The target was a glycosyltransferase from asterids, possibly just one domain of it: MTISRQGKKQKVLMFPWLGHGHISPFLELAKKLNNTNLFDIYLCSTPANVSSIKKPLANDGSLAVRFIELHLRELPDLPPHLHTTNGLPLHLMPTLKKAFDKASPKFSRILEELQPDLLIYDLIQH

The starting binder was a nanobody: QVQLQESGGGLVQAGGSLRLSCAASGRTIRNLDMGWFRQAPGKEREFVAAIRWDGRSPYDADSVKGRFAISRDNAKNTVYLQMNSLKPEDTAVYYCAATDGWTLDFTEEEFDYWGQGTQVTVSS

The site combined target strand residues Tyr42 and Arg66 through Glu69 with helical residues Val50, Lys54, Lys106, Arg109, Ile110, Glu113 and Leu114. Numbering runs sequentially along each chain, not by an antibody scheme. Every structure and effect on binding came from a prediction model, and none was measured.

Round 1 changed the binder's Glu110 to Asp in CDR3, the third binding loop. The starting design could not be placed reliably on the target, so the glutamate's contacts were unknown. The variant was a far better predicted binder and became the current lead. Asp110 made no consistent contact with the target, leaving the gain unexplained.

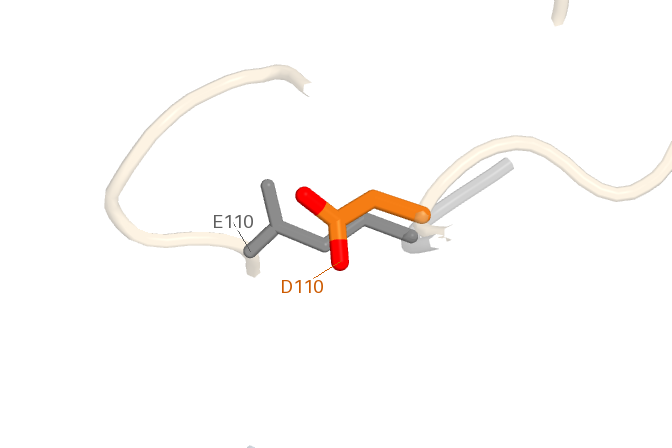
Glu110 to Asp, with no target residue near enough to draw; close-ups show old side chains in gray, new ones in orange and target residues in blue. Only one of the repeated predictions is pictured each time, with dashes for its possible hydrogen bonds; a bond that most other predictions lack is treated as absent in the text.

Round 2 tried Arg56 to Tyr in CDR2, replacing an arginine that lay against the target's Lys8, another positive charge. The modelled interaction got much weaker, and the substitution was dropped. No clear binding position remained. Removing a repulsion would ordinarily help, so the contacts did not explain this.

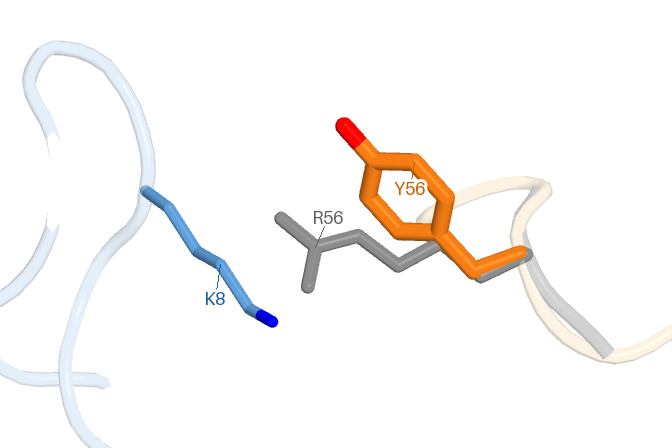
Arg56 to Tyr, overlaid on the earlier pose beside target Lys8.

In round 3 the substitution was Arg52 to Asn, at a CDR2 position that only grazed the target's Glu113. It was predicted to be very harmful and was not kept. The model could no longer place the binder, perhaps because a longer-range attraction between arginine and glutamate had been lost.

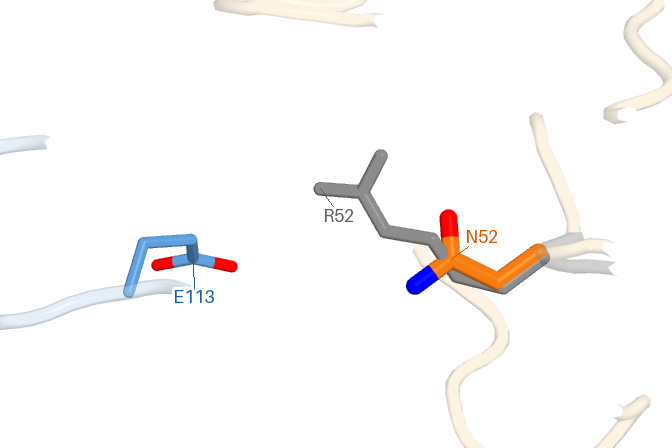
Arg52 to Asn, overlaid on the earlier pose beside target Glu113.

Round 4 changed Arg56 to Gln, returning to the residue that rested against the target's Lys8. This variant scored far below the current lead and was discarded. It had no dependable position on the target, and the contacts again did not show why a neutral side chain should hurt.

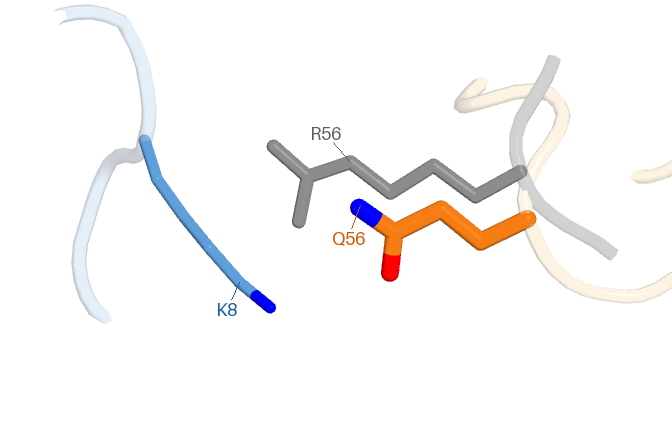
Arg56 to Gln, with target Lys8.

Round 5 took Trp102 to Ile in CDR3. The tryptophan lay against the target's Tyr42, Arg66, Ile68, Ile110, Glu113 and Leu114, while its backbone hydrogen-bonded to that of target Phe67. By the model, the variant was far less likely to bind, so tryptophan stayed. No reliable complex emerged. Isoleucine is hydrophobic too, but probably could not span strand and helix as the broad indole ring did.

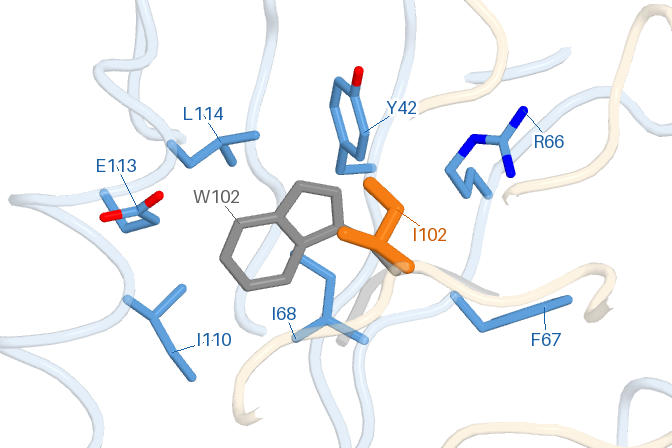
Trp102 to Ile, overlaid on the earlier pose among target Tyr42, Arg66, Phe67, Ile68, Ile110, Glu113 and Leu114.

Next door, round 6 changed Gly101 to Met. The glycine had only brushed the target's Arg66 and Phe67. The modelled interaction got stronger, making this the current lead. Met101 packed against target Phe67 and Glu69, and the binder's Trp53 gained a hydrogen bond to target Tyr42. A flexible, nonpolar side chain plausibly covered strand surface that glycine had left bare.

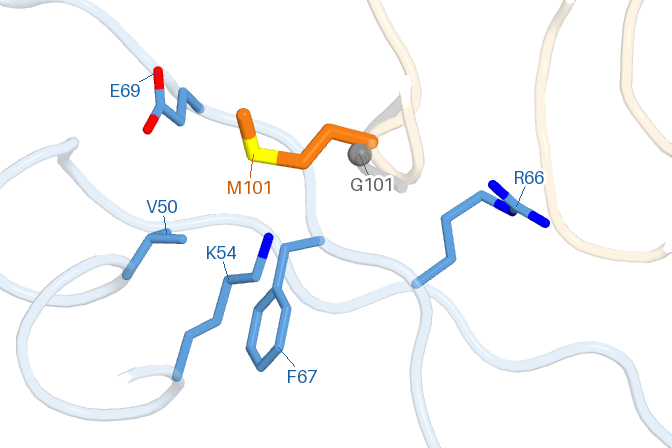
Gly101 to Met, with target Val50, Lys54, Arg66, Phe67 and Glu69.

Round 7 repeated Trp102 to Ile, now alongside Met101. The tryptophan still had the same packing partners and its backbone bond to target Phe67. The result was a much poorer predicted binder and was set aside. It again lacked a settled position, suggesting that methionine's added packing could not make up for the missing ring.

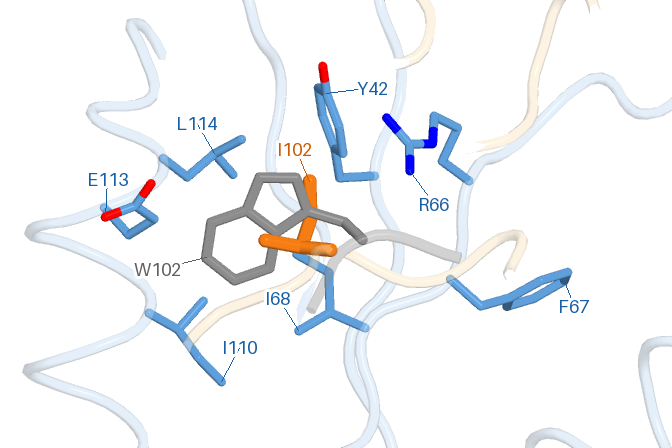
Trp102 to Ile, with target Tyr42, Arg66, Phe67, Ile68, Ile110, Glu113 and Leu114.

Round 8 combined Leu32 to Tyr in CDR1 with Trp53 to Leu, Arg56 to Tyr and Pro58 to Thr in CDR2. Trp53 had packed against target Asp40 and Arg66 and hydrogen-bonded to target Tyr42. Leu32 had just reached target Arg66, Arg56 had skimmed target Lys8, and Pro58 had no regular partner. The combination scored above the current lead, and all four substitutions were carried forward.

Leu53 still lay against target Arg66, while the other three new residues made no lasting contact. The binder's Met101 gained a backbone hydrogen bond to Arg66 as its Asn31 lost one, and its Leu104 now packed against target Ile110. CDR3 may have seated better, but no single substitution could take the credit. Tyr56, costly in round 2, was tolerated in this setting.

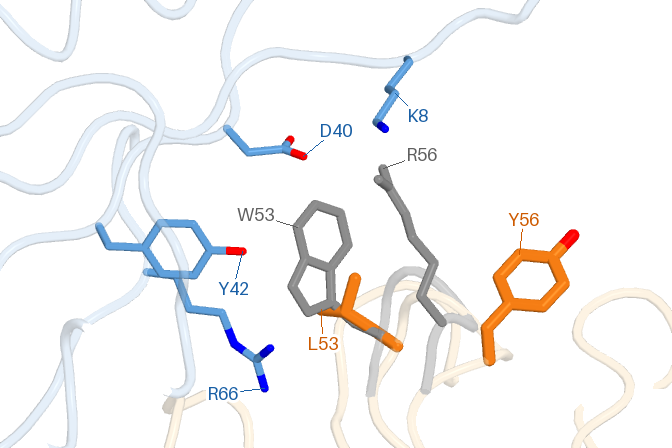
Trp53 to Leu and Arg56 to Tyr, with target Lys8, Asp40, Tyr42 and Arg66.

Round 9 brought together Asp33 to Tyr in CDR1 and Met101 to His, Trp102 to Val and Asp105 to Trp in CDR3. Asp33 and Asp105 had formed salt bridges with target Arg66 and Arg109, respectively. Met101 had covered target Phe67 and Glu69, and Trp102 the hydrophobic patch around target Ile68. The set was predicted to be very harmful and was rejected. The binder had no clear placement afterward. Shrinking Trp102 might have been enough, given the isoleucine results, but the effects could not be separated.

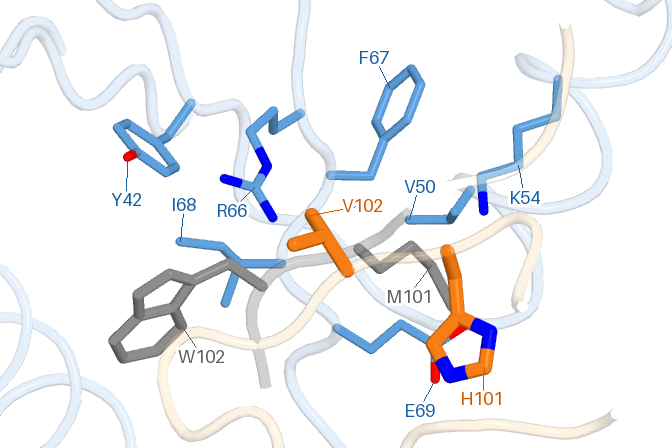
Trp102 to Val and Met101 to His, with target Tyr42, Val50, Lys54, Arg66, Phe67, Ile68 and Glu69.

In round 10, Leu53 to Gly removed a side chain that leaned on the target's Arg66. The variant was less likely to bind, by the model, and leucine was retained. Gly53 hardly reached Arg66, although the binder's Asn31 regained its backbone bond there and its Asp54 packed against and hydrogen-bonded to target Tyr42. Those additions apparently did not repay the lost nonpolar cover along the arginine.

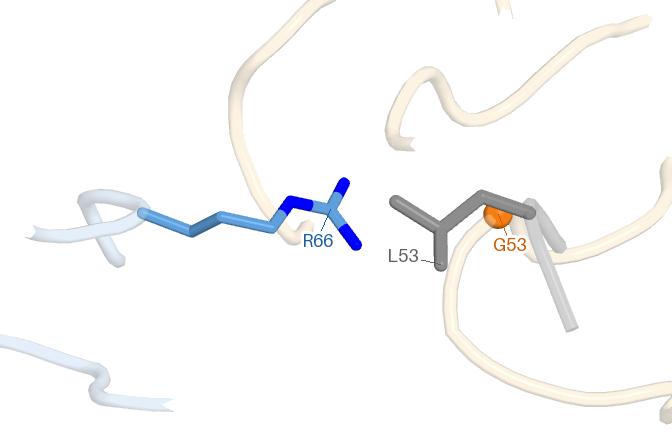
Leu53 to Gly, with target Arg66.

Round 11 joined Tyr32 to Leu, Asp33 to Pro, Tyr59 to Gln and Asp105 to Gly in one variant. Tyr32 had no stable contact, the aspartates paired with target Arg66 and Arg109, and Tyr59 in CDR2 packed against and hydrogen-bonded to target Glu113. The modelled interaction weakened greatly, and the current lead stood. No convincing complex remained. Losing both salt bridges was a plausible cause, though proline could also have distorted the backbone.

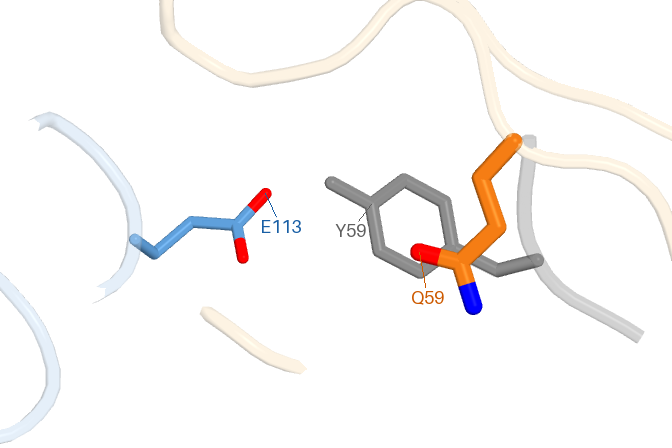
Tyr59 to Gln, with target Glu113.

The substitutions of round 12 were Arg52 to Gly, Tyr59 to Trp, Thr99 to Val and Leu104 to Ile. Arg52 and Thr99 had made glancing contact with target Glu113 and Arg66, respectively. Tyr59 had bonded to Glu113, and Leu104 had rested on target Arg109, Ile110 and Glu113. This design scored far below the current lead and went no further. Its position was uncertain. Three substitutions faced the same target helix and may have spoiled the fit there, but none could be singled out.

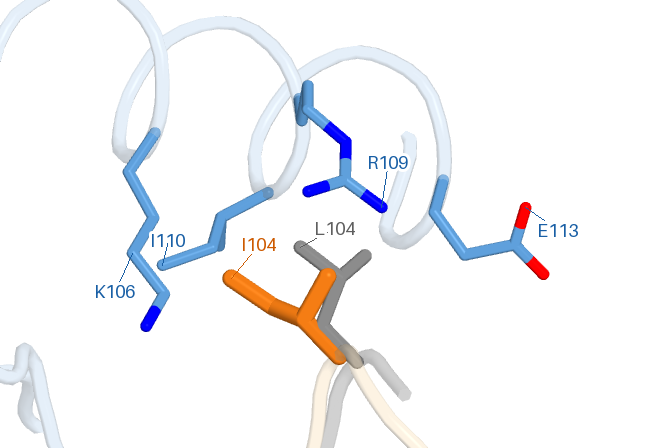
Leu104 to Ile, overlaid on the earlier pose beside target Lys106, Arg109, Ile110 and Glu113.

Round 13 changed only Leu104 to Gln, where the leucine met the target's Arg109, Ile110 and Glu113. That gave a far poorer predicted binder, which was not kept. Gln104 packed against Arg109 and hydrogen-bonded to its backbone, but no longer packed against the other two. One polar bond was probably a bad trade for hydrophobic contact on this helix.

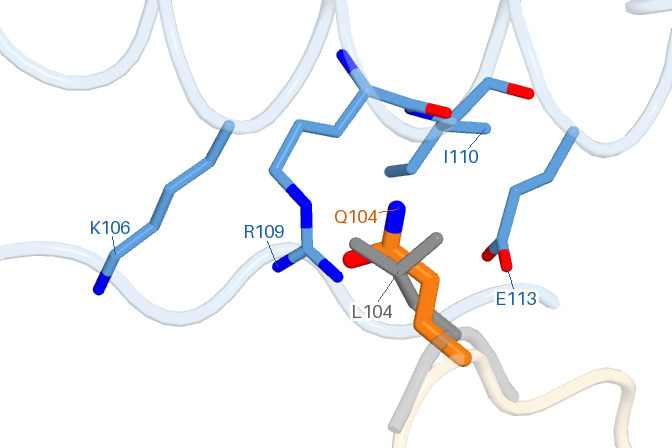
Leu104 to Gln, with target Lys106, Arg109, Ile110 and Glu113.

Round 14 tried Tyr59 to Arg, replacing the ring that lay against and hydrogen-bonded to the target's Glu113. The substitution was predicted to be roughly neutral, and the current lead kept its tyrosine. Arg59 formed a salt bridge with Glu113, and the binder's Tyr56 gained a hydrogen bond to target Lys8. Either way of engaging the glutamate seemed to serve.

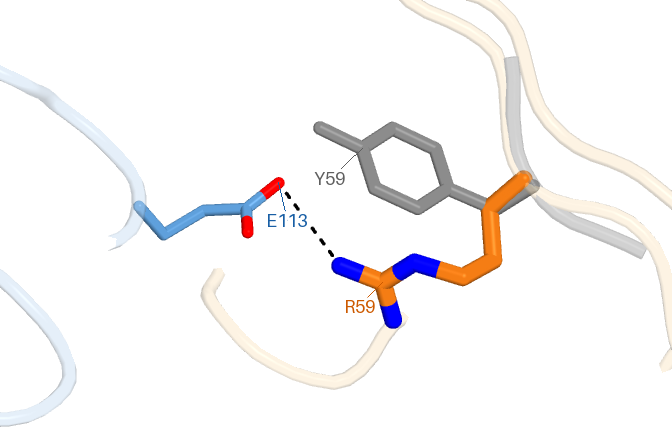
Tyr59 to Arg, with target Glu113.

In round 15, Leu104 to Tyr put an aromatic ring where leucine had touched the target's Arg109, Ile110 and Glu113. The modelled interaction got weaker, so leucine stayed. Tyr104 reached the same residues, but the binder's Tyr59 lost its hydrogen bond to Glu113 and its Asp105 lost the salt bridge to Arg109. The bulkier ring likely pushed these neighbours out of position.

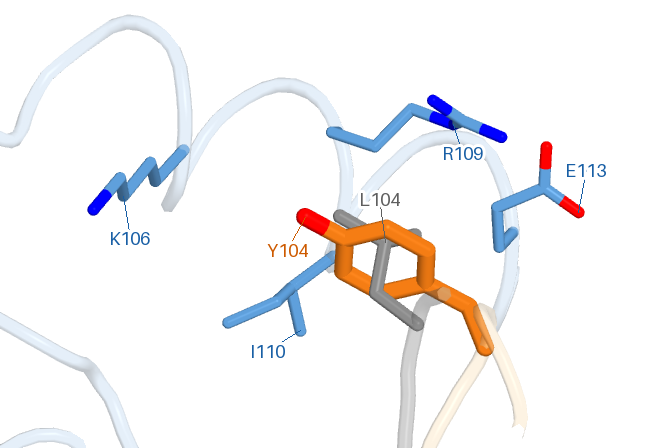
Leu104 to Tyr, with target Lys106, Arg109, Ile110 and Glu113.

Round 16 tested Asp33 to Pro alone, at the residue salt-bridged to the target's Arg66. By the model, binding became far less likely, and aspartate was retained. The variant could not be placed with confidence. Proline both removes the charge and constrains the backbone, and either could have been responsible.

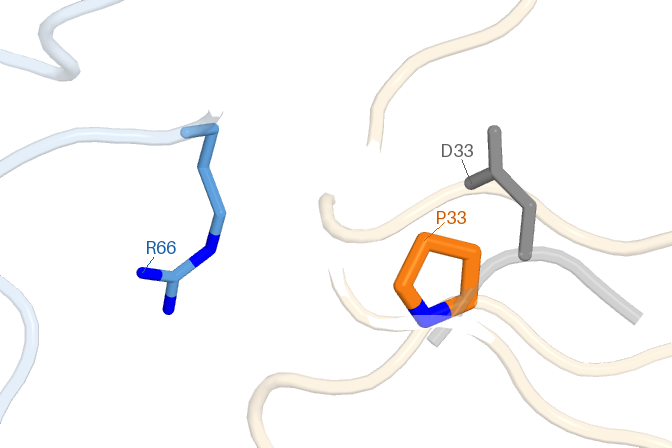
Asp33 to Pro, with target Arg66.

The best design overall was the one from round 8, carrying Leu32 to Tyr, Trp53 to Leu, Arg56 to Tyr, Pro58 to Thr, Gly101 to Met and Glu110 to Asp. It was a far better predicted binder than the start, although confidence in its modelled interface was only moderate.

Its sequence was: QVQLQESGGGLVQAGGSLRLSCAASGRTIRNYDMGWFRQAPGKEREFVAAIRLDGYSTYDADSVKGRFAISRDNAKNTVYLQMNSLKPEDTAVYYCAATDMWTLDFTEEDFDYWGQGTQVTVSS

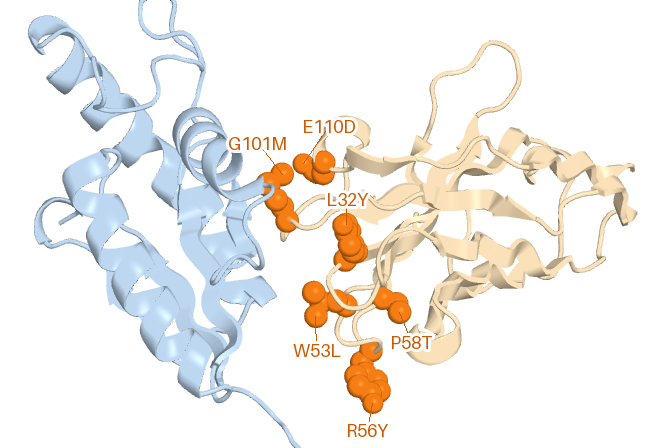
The final complex, with the target in pale blue, the binder in pale orange and side chains that differ from the start as orange spheres.

Against this target, the predictions favored a hydrophobic CDR3 centre. Trp102 spanned the patch between strands and helix, Met101 covered target Phe67 and Glu69, and the medium-sized Leu104 fitted against the helix. Backbone hydrogen bonds tied binder residues 100 to 102 to target Arg66 and Phe67.

Around that centre they favored acidic partners for the target's positive charges: Asp33 for Arg66, Asp105 for Arg109 and Asp100 for Lys54, though only Asp33 was varied alone. They also favored leucine over glycine at binder position 53, and accepted tyrosine or arginine at 59, facing target Glu113. They disfavored smaller branched residues at binder position 102, glutamine or tyrosine at 104, proline at 33 and asparagine at 52, while the cost of replacing the binder's Arg56 appeared to depend on the rest of the sequence.